Biochemist: The target is an XRE family transcriptional regulator from Bacillota.

Target sequence: MYNNLEAEIARKKIKKPDIAEKIGRTYNTLNLKISGKYPFTYDEALIIHESFFPECDFKELFKKSDLKNVS

Starting antibody Fv, numbered sequentially along each chain: VH: QVQLVQSGAEVKKPGASVKVSCKAFGYTFTKYDIHWVRQAPGQGLEWVGWIGGKTGITNYAQKFQGRVTMTRDTSISTAYMELSRLRSDDTAVYYCARSAIINGKWDIWGQGTMVTVSS VL: DIQMTQSPSSVSASVGDRVTIACRASESIDDYLNWYQQRPGKAPQLLIYAASTLQSGVPSRFSGSGSGTDFTLTINSLQPEDFATYYCQQGFDPPKTFGGGTKLEIK

Computed backbone of the complex, before any changes:
Amino acid sequence: MYNNLEAEIARKKIKKPDIAEKIGRTYNTLNLKISGKYPFTYDEALIIHESFFPECDFKELFKKSDLKNVS
Amino acid sequence: QVQLVQSGAEVKKPGASVKVSCKAFGYTFTKYDIHWVRQAPGQGLEWVGWIGGKTGITNYAQKFQGRVTMTRDTSISTAYMELSRLRSDDTAVYYCARSAIINGKWDIWGQGTMVTVSS
Amino acid sequence: DIQMTQSPSSVSASVGDRVTIACRASESIDDYLNWYQQRPGKAPQLLIYAASTLQSGVPSRFSGSGSGTDFTLTINSLQPEDFATYYCQQGFDPPKTFGGGTKLEIK
């Protein structure tokens, strides 16, 4: 789950269909990627960052929140 | 002035391919995306697909998947649509239209390219 | 696929009349609804985007309303140049589908 990405989408009032279109995906596929069920490709993440969130740190924007610690 | 100018009319036989060009004038080509839409004689509008102006990412309507290829050349501000294995029901006017990244509006359309497929 | 149902398919009207054209989406498209005018032999021209926002240069006698699934184009006080075919189009999800068109004819 990409909680920081969701937060920035909400904060900037960006419409998810505009994001989906820019990466060539459907609205549903974008939601599955944001939830972490499907991966973003590197190019998709770059396009989203450059097009909608150029002010955000890329690594922090696409940080996954659900990663398990294995120690 | 902002405009899209398409290549001229084509007459093709079944089984051939056609490549339509769409050259942009008066704006930064890579800031917009290009949609392709066709209209058979006396019929409505049908979306063929889309290409990102900057990225070159494509999305095709399912009925054209495997027969259509969309490309662009950013150095000459031109988008292309190639349709292969033509059949008579591909006879239509083919339009390109630009869309903005935000608000999804398609504000500028090319003049259309008539493609006639006949034996 | 999101289906766009447009009605009526044709309408006869006189200069000065008000005309209303309806468009229904098979699922919610928020306000991602565009209206186009197409004169015979010409490319479509954008009238309205985002359901209700008038494109630059379009006369104020055109208006759009709706959100979700039900949308309306209204033309107040028809002019001779308004006799054309009108299409709605959803921009929400691919494939970017169009309504079947409404031909507006002079009575």

Structural biologist: The structures and binding effects here are all model predictions, so experiments could show something different.

Biochemist: What happens with W50E in the heavy chain (HC)?

Structural biologist: HC W50 rests against target E21 and G24. The predicted effect is neutral, so the starting design remains the running best. The glutamate sits near the like-charged target E21, and HC D33 loses its salt bridge to target K22. These contacts don't explain why the mutation is tolerated.

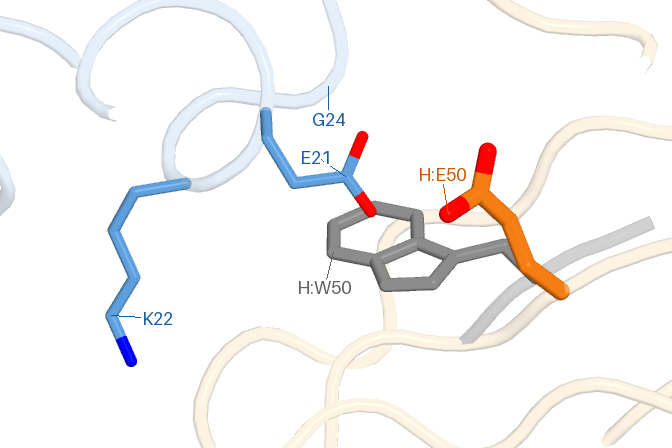
HC W50E beside target E21, K22 and G24, with the old side chain gray, the new one orange and target residues blue. Dashes in these pictures mark polar contacts in a single prediction; the text goes by what most predictions agree on, which may be fewer bonds.

Biochemist: And reversing a charge with HC D33K?

Structural biologist: HC D33 pairs with target K22 while lying close to target E21. The variant scores far below the starting design and is dropped. It has no reliable placement on the target, though repulsion between the new lysine and target K22 is a plausible cause.

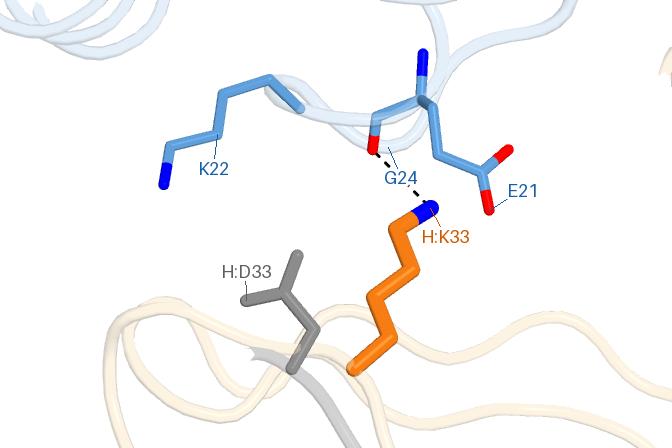
HC D33K with target E21, K22 and G24.

Biochemist: What about HC I102K?

Structural biologist: HC I102 only grazes target D18. The mutation is predicted to boost binding and joins the running best. Lysine also just brushes that aspartate, while HC I101 loses contact with target K22. Attraction to the acidic surface may help, but no new contact explains the gain.

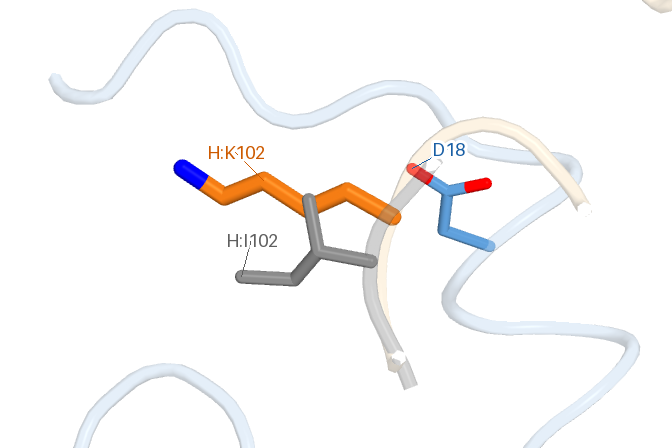
HC I102K with target D18.

Biochemist: How does D31G in the light chain (LC) fare?

Structural biologist: LC D31 forms a salt bridge with target K15. The variant scores level with the running best and isn't kept. Glycine makes no lasting target contact, which suggests the bridge contributes little.

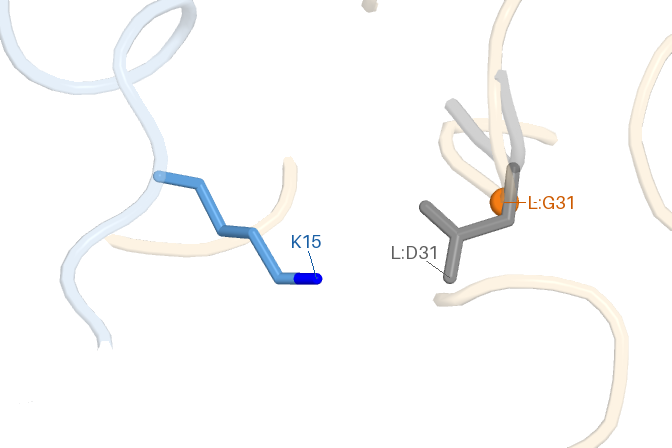
LC D31G with target K15.

Biochemist: What does LC P94L do?

Structural biologist: In the running best, LC P94 scarcely reaches target R25. The predicted effect is strongly positive, and leucine is carried forward. It nestles against target G24 and R25. Elsewhere, target K22 gains a backbone hydrogen bond from HC K31 and packing from HC D33, and HC W50 meets target I23, although HC N103 loses its hydrogen bond to target K15. The longer nonpolar side chain probably fits this target loop better and helps seat the heavy chain.

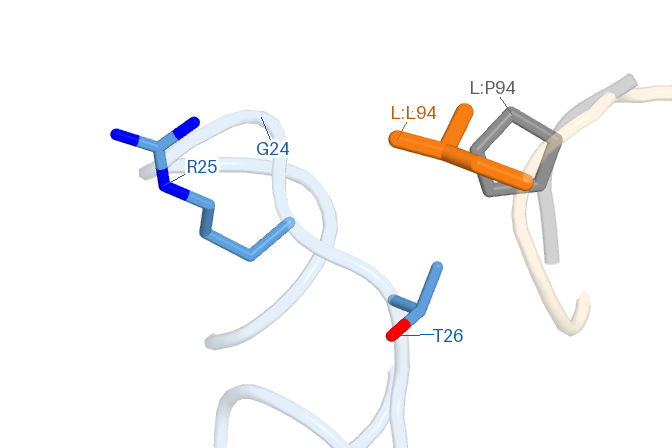
LC P94L with target G24, R25 and T26.

Biochemist: And LC Y32P?

Structural biologist: LC Y32 lies against target K15, P17 and D18, and hydrogen-bonds to that aspartate. Proline severely underperforms in silico and is discarded. No dependable bound arrangement emerges. Losing the ring and hydroxyl is the likely problem, and proline may also distort the binder's loop.

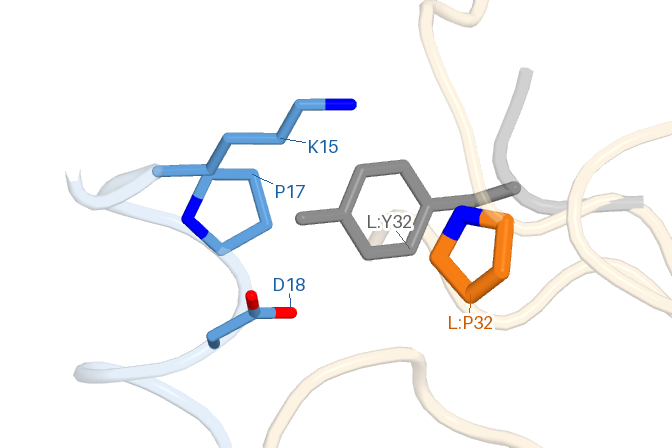
LC Y32P laid onto the earlier design's pose, with target K15, P17 and D18.

Biochemist: What about LC Y32R at the same position?

Structural biologist: This replaces the same tyrosine on target K15, P17 and D18. It is predicted to diminish binding, so tyrosine stays. Arginine forms a salt bridge with target D18 but lacks the ring's packing, and the heavy-chain contacts gained with LC P94L disappear. A charge pair apparently cannot replace that broad aromatic contact.

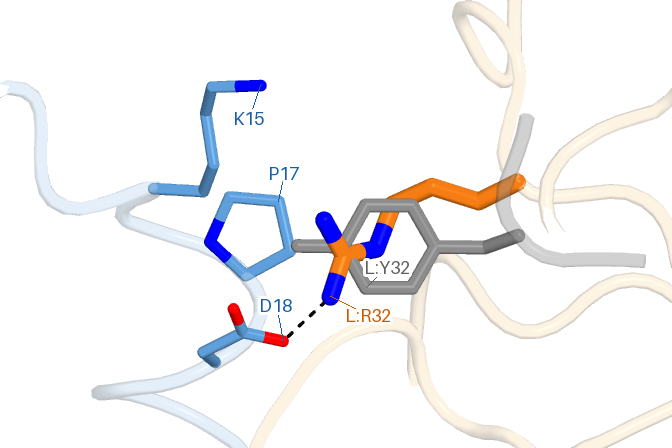
LC Y32R with target K15, P17 and D18.

Biochemist: How does the trial of HC D33S turn out?

Structural biologist: HC D33 now has both packing and a salt bridge with target K22. Serine scores below the running best and is set aside. It merely skims target E21, while HC W50 loses target K22 and HC I101 trades target S51 and F52 for that lysine. Both mutations at this position suggest that an acidic partner for target K22 is useful.

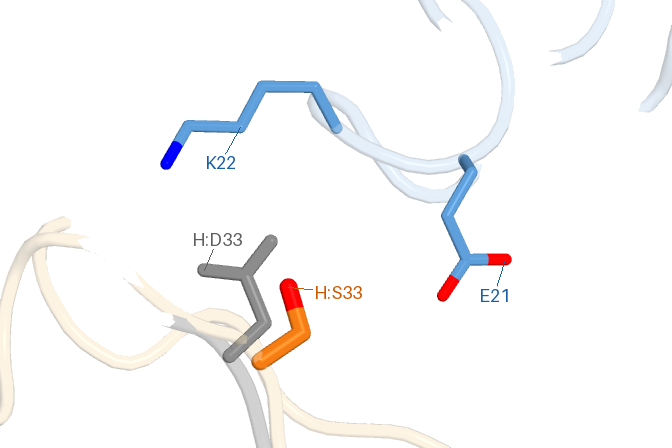
HC D33S with target E21 and K22.

Biochemist: What comes of HC S99K?

Structural biologist: HC S99 hydrogen-bonds to target E21. The predicted effect is strongly negative, so serine remains. Lysine presses against that glutamate and forms a salt bridge, but HC D33 ends up near the same negative charge, and contacts with target K22 and I23 are lost. The long side chain may crowd the site and displace its neighbors.

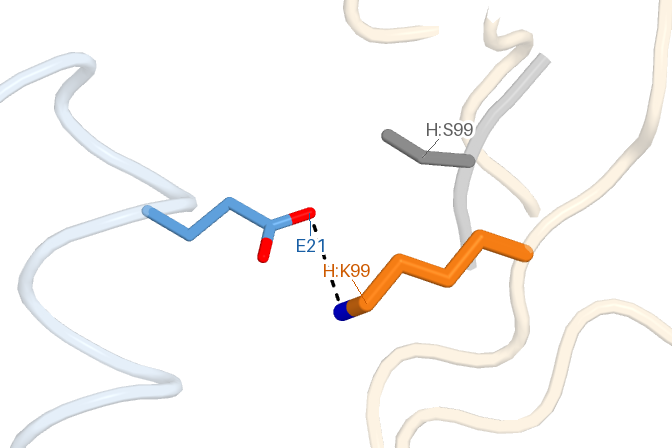
HC S99K with target E21.

Biochemist: And HC K54G?

Structural biologist: HC K54 lies along target I47 and makes a salt bridge with target E50. Glycine underperforms in silico and isn't adopted. It has no stable target contact, and HC K31, D33 and W50 each lose a contact with target K22. Lysine likely suits this target helix by offering both a hydrocarbon stem and a charged tip.

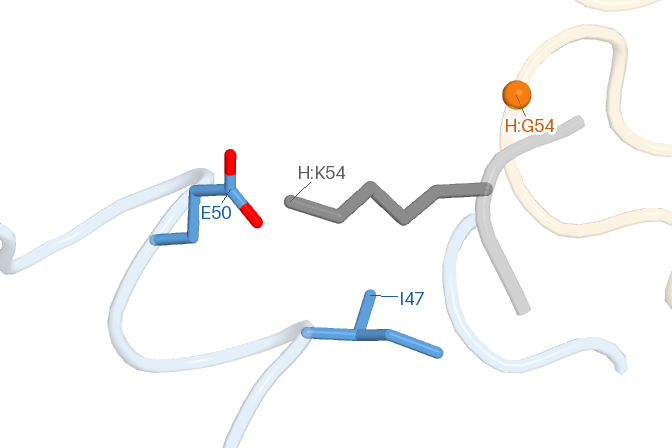
HC K54G with target I47 and E50.

Biochemist: What is the effect of HC G104N?

Structural biologist: HC G104 has only marginal contact with target D18 and E21. Predicted binding is essentially unchanged, and the running best stands. Asparagine engages those residues no more closely. Changes elsewhere may cancel out: for example, HC N103 regains its hydrogen bond to target K15 while HC K31 loses its bond to target K22.

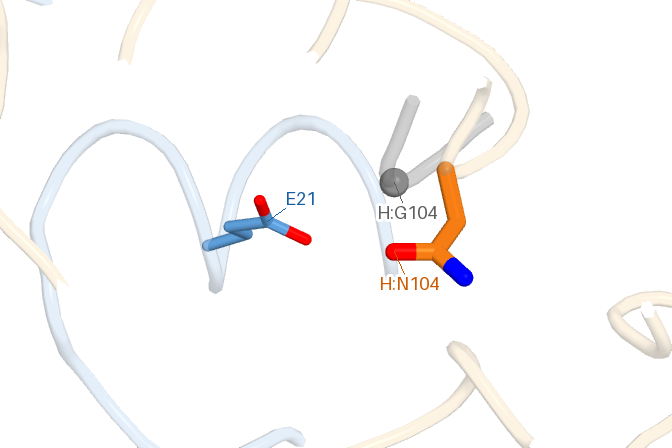
HC G104N with target E21.

Biochemist: How about HC Y32D?

Structural biologist: This heavy-chain tyrosine just brushes target K22. The variant scores about the same as the running best and isn't retained. Aspartate also stays on the fringe of that lysine without forming a salt bridge, so the position seems peripheral.

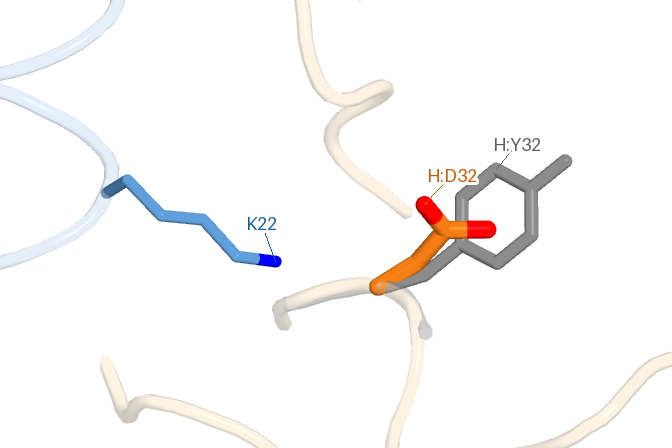
HC Y32D with target K22.

Biochemist: What happens with HC I101G?

Structural biologist: HC I101 leans on target S51 and F52. The predicted effect is neutral, and isoleucine stays. Glycine makes only glancing contact with target D18, E21 and K22, and HC D33 loses its packing against that lysine. The isoleucine's contacts appear dispensable.

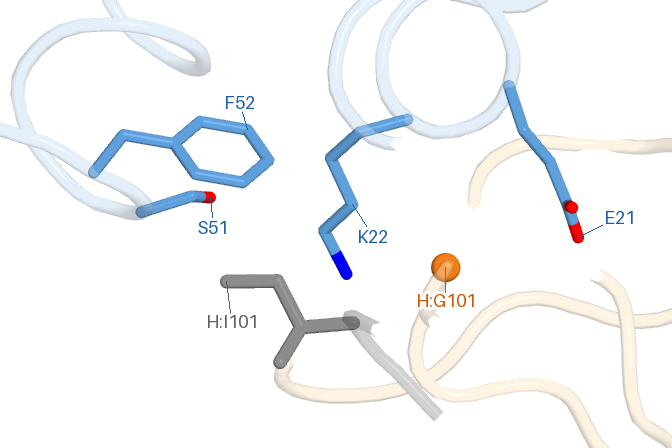
HC I101G with target E21, K22, S51 and F52.

Biochemist: And HC G104S?

Structural biologist: Again, the glycine hardly reaches target D18 and E21. The serine variant outperforms the running best in silico and takes its place. It adds a hydrogen bond to target E21 while leaving the other contacts intact. A small hydroxyl group probably has the geometry for this bond, which the larger asparagine doesn't make.

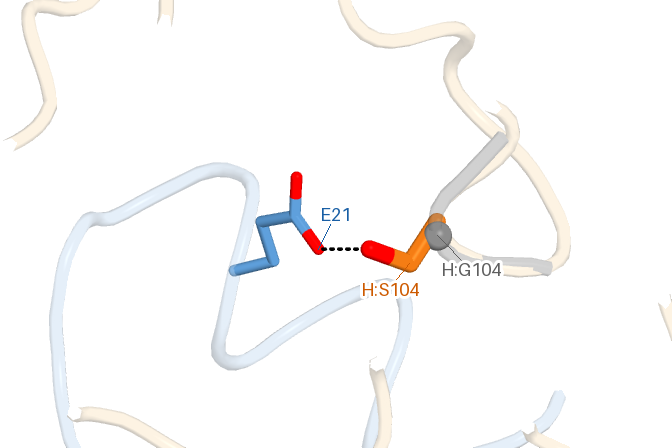
HC G104S with target E21.

Biochemist: What does HC W50N do?

Structural biologist: HC W50 now covers target K22, I23 and G24. The mutation is predicted to diminish binding, so tryptophan is kept. Asparagine only grazes target E21, HC D33 and K54 lose packing, and HC N59 loses its hydrogen bond to the backbone of target G24. Since HC W50E is tolerated in the starting design, the ring may matter more once it lies across this wider patch.

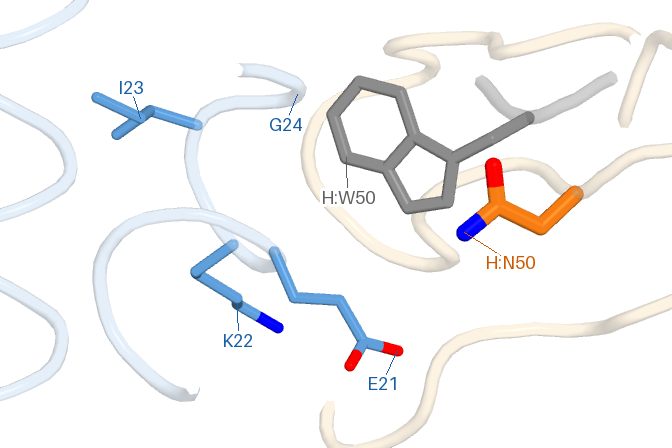
HC W50N with target E21, K22, I23 and G24.

Biochemist: Which design is best overall?

Structural biologist: The one combining HC I102K, HC G104S and LC P94L, which scores far above the start in predicted binding.

Its sequence: VH: QVQLVQSGAEVKKPGASVKVSCKAFGYTFTKYDIHWVRQAPGQGLEWVGWIGGKTGITNYAQKFQGRVTMTRDTSISTAYMELSRLRSDDTAVYYCARSAIKNSKWDIWGQGTMVTVSS VL: DIQMTQSPSSVSASVGDRVTIACRASESIDDYLNWYQQRPGKAPQLLIYAASTLQSGVPSRFSGSGSGTDFTLTINSLQPEDFATYYCQQGFDLPKTFGGGTKLEIK

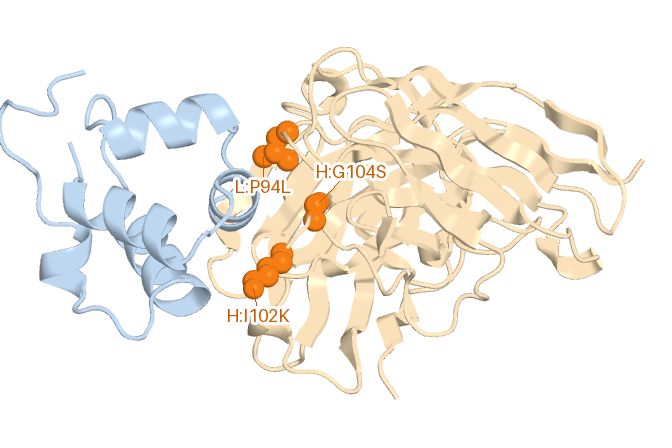
The whole final complex, with the target pale blue, the binder pale orange and side chains that differ from the start as orange spheres.

Biochemist: So what does this target want from a binder?

Structural biologist: The predictions favor a close fit along target K15 to Y27. That means an aromatic ring at LC 32 over target K15, P17 and D18, a nonpolar leucine at LC 94 against target G24 and R25, and, in the improved interface, tryptophan at HC 50.

They also favor an acid at HC 33 for target K22, lysine at HC 54 for target I47 and E50, and small hydrogen-bond donors at HC 99 and 104 for target E21. Lysine is preferred at HC 102, for less clear reasons.

LC 31, HC 32 and HC 101 tolerate the mutations tried. The changes to avoid most are proline at LC 32 and lysine at HC 33 or 99. More broadly, the predictions disfavor a new salt bridge that costs the surrounding packing.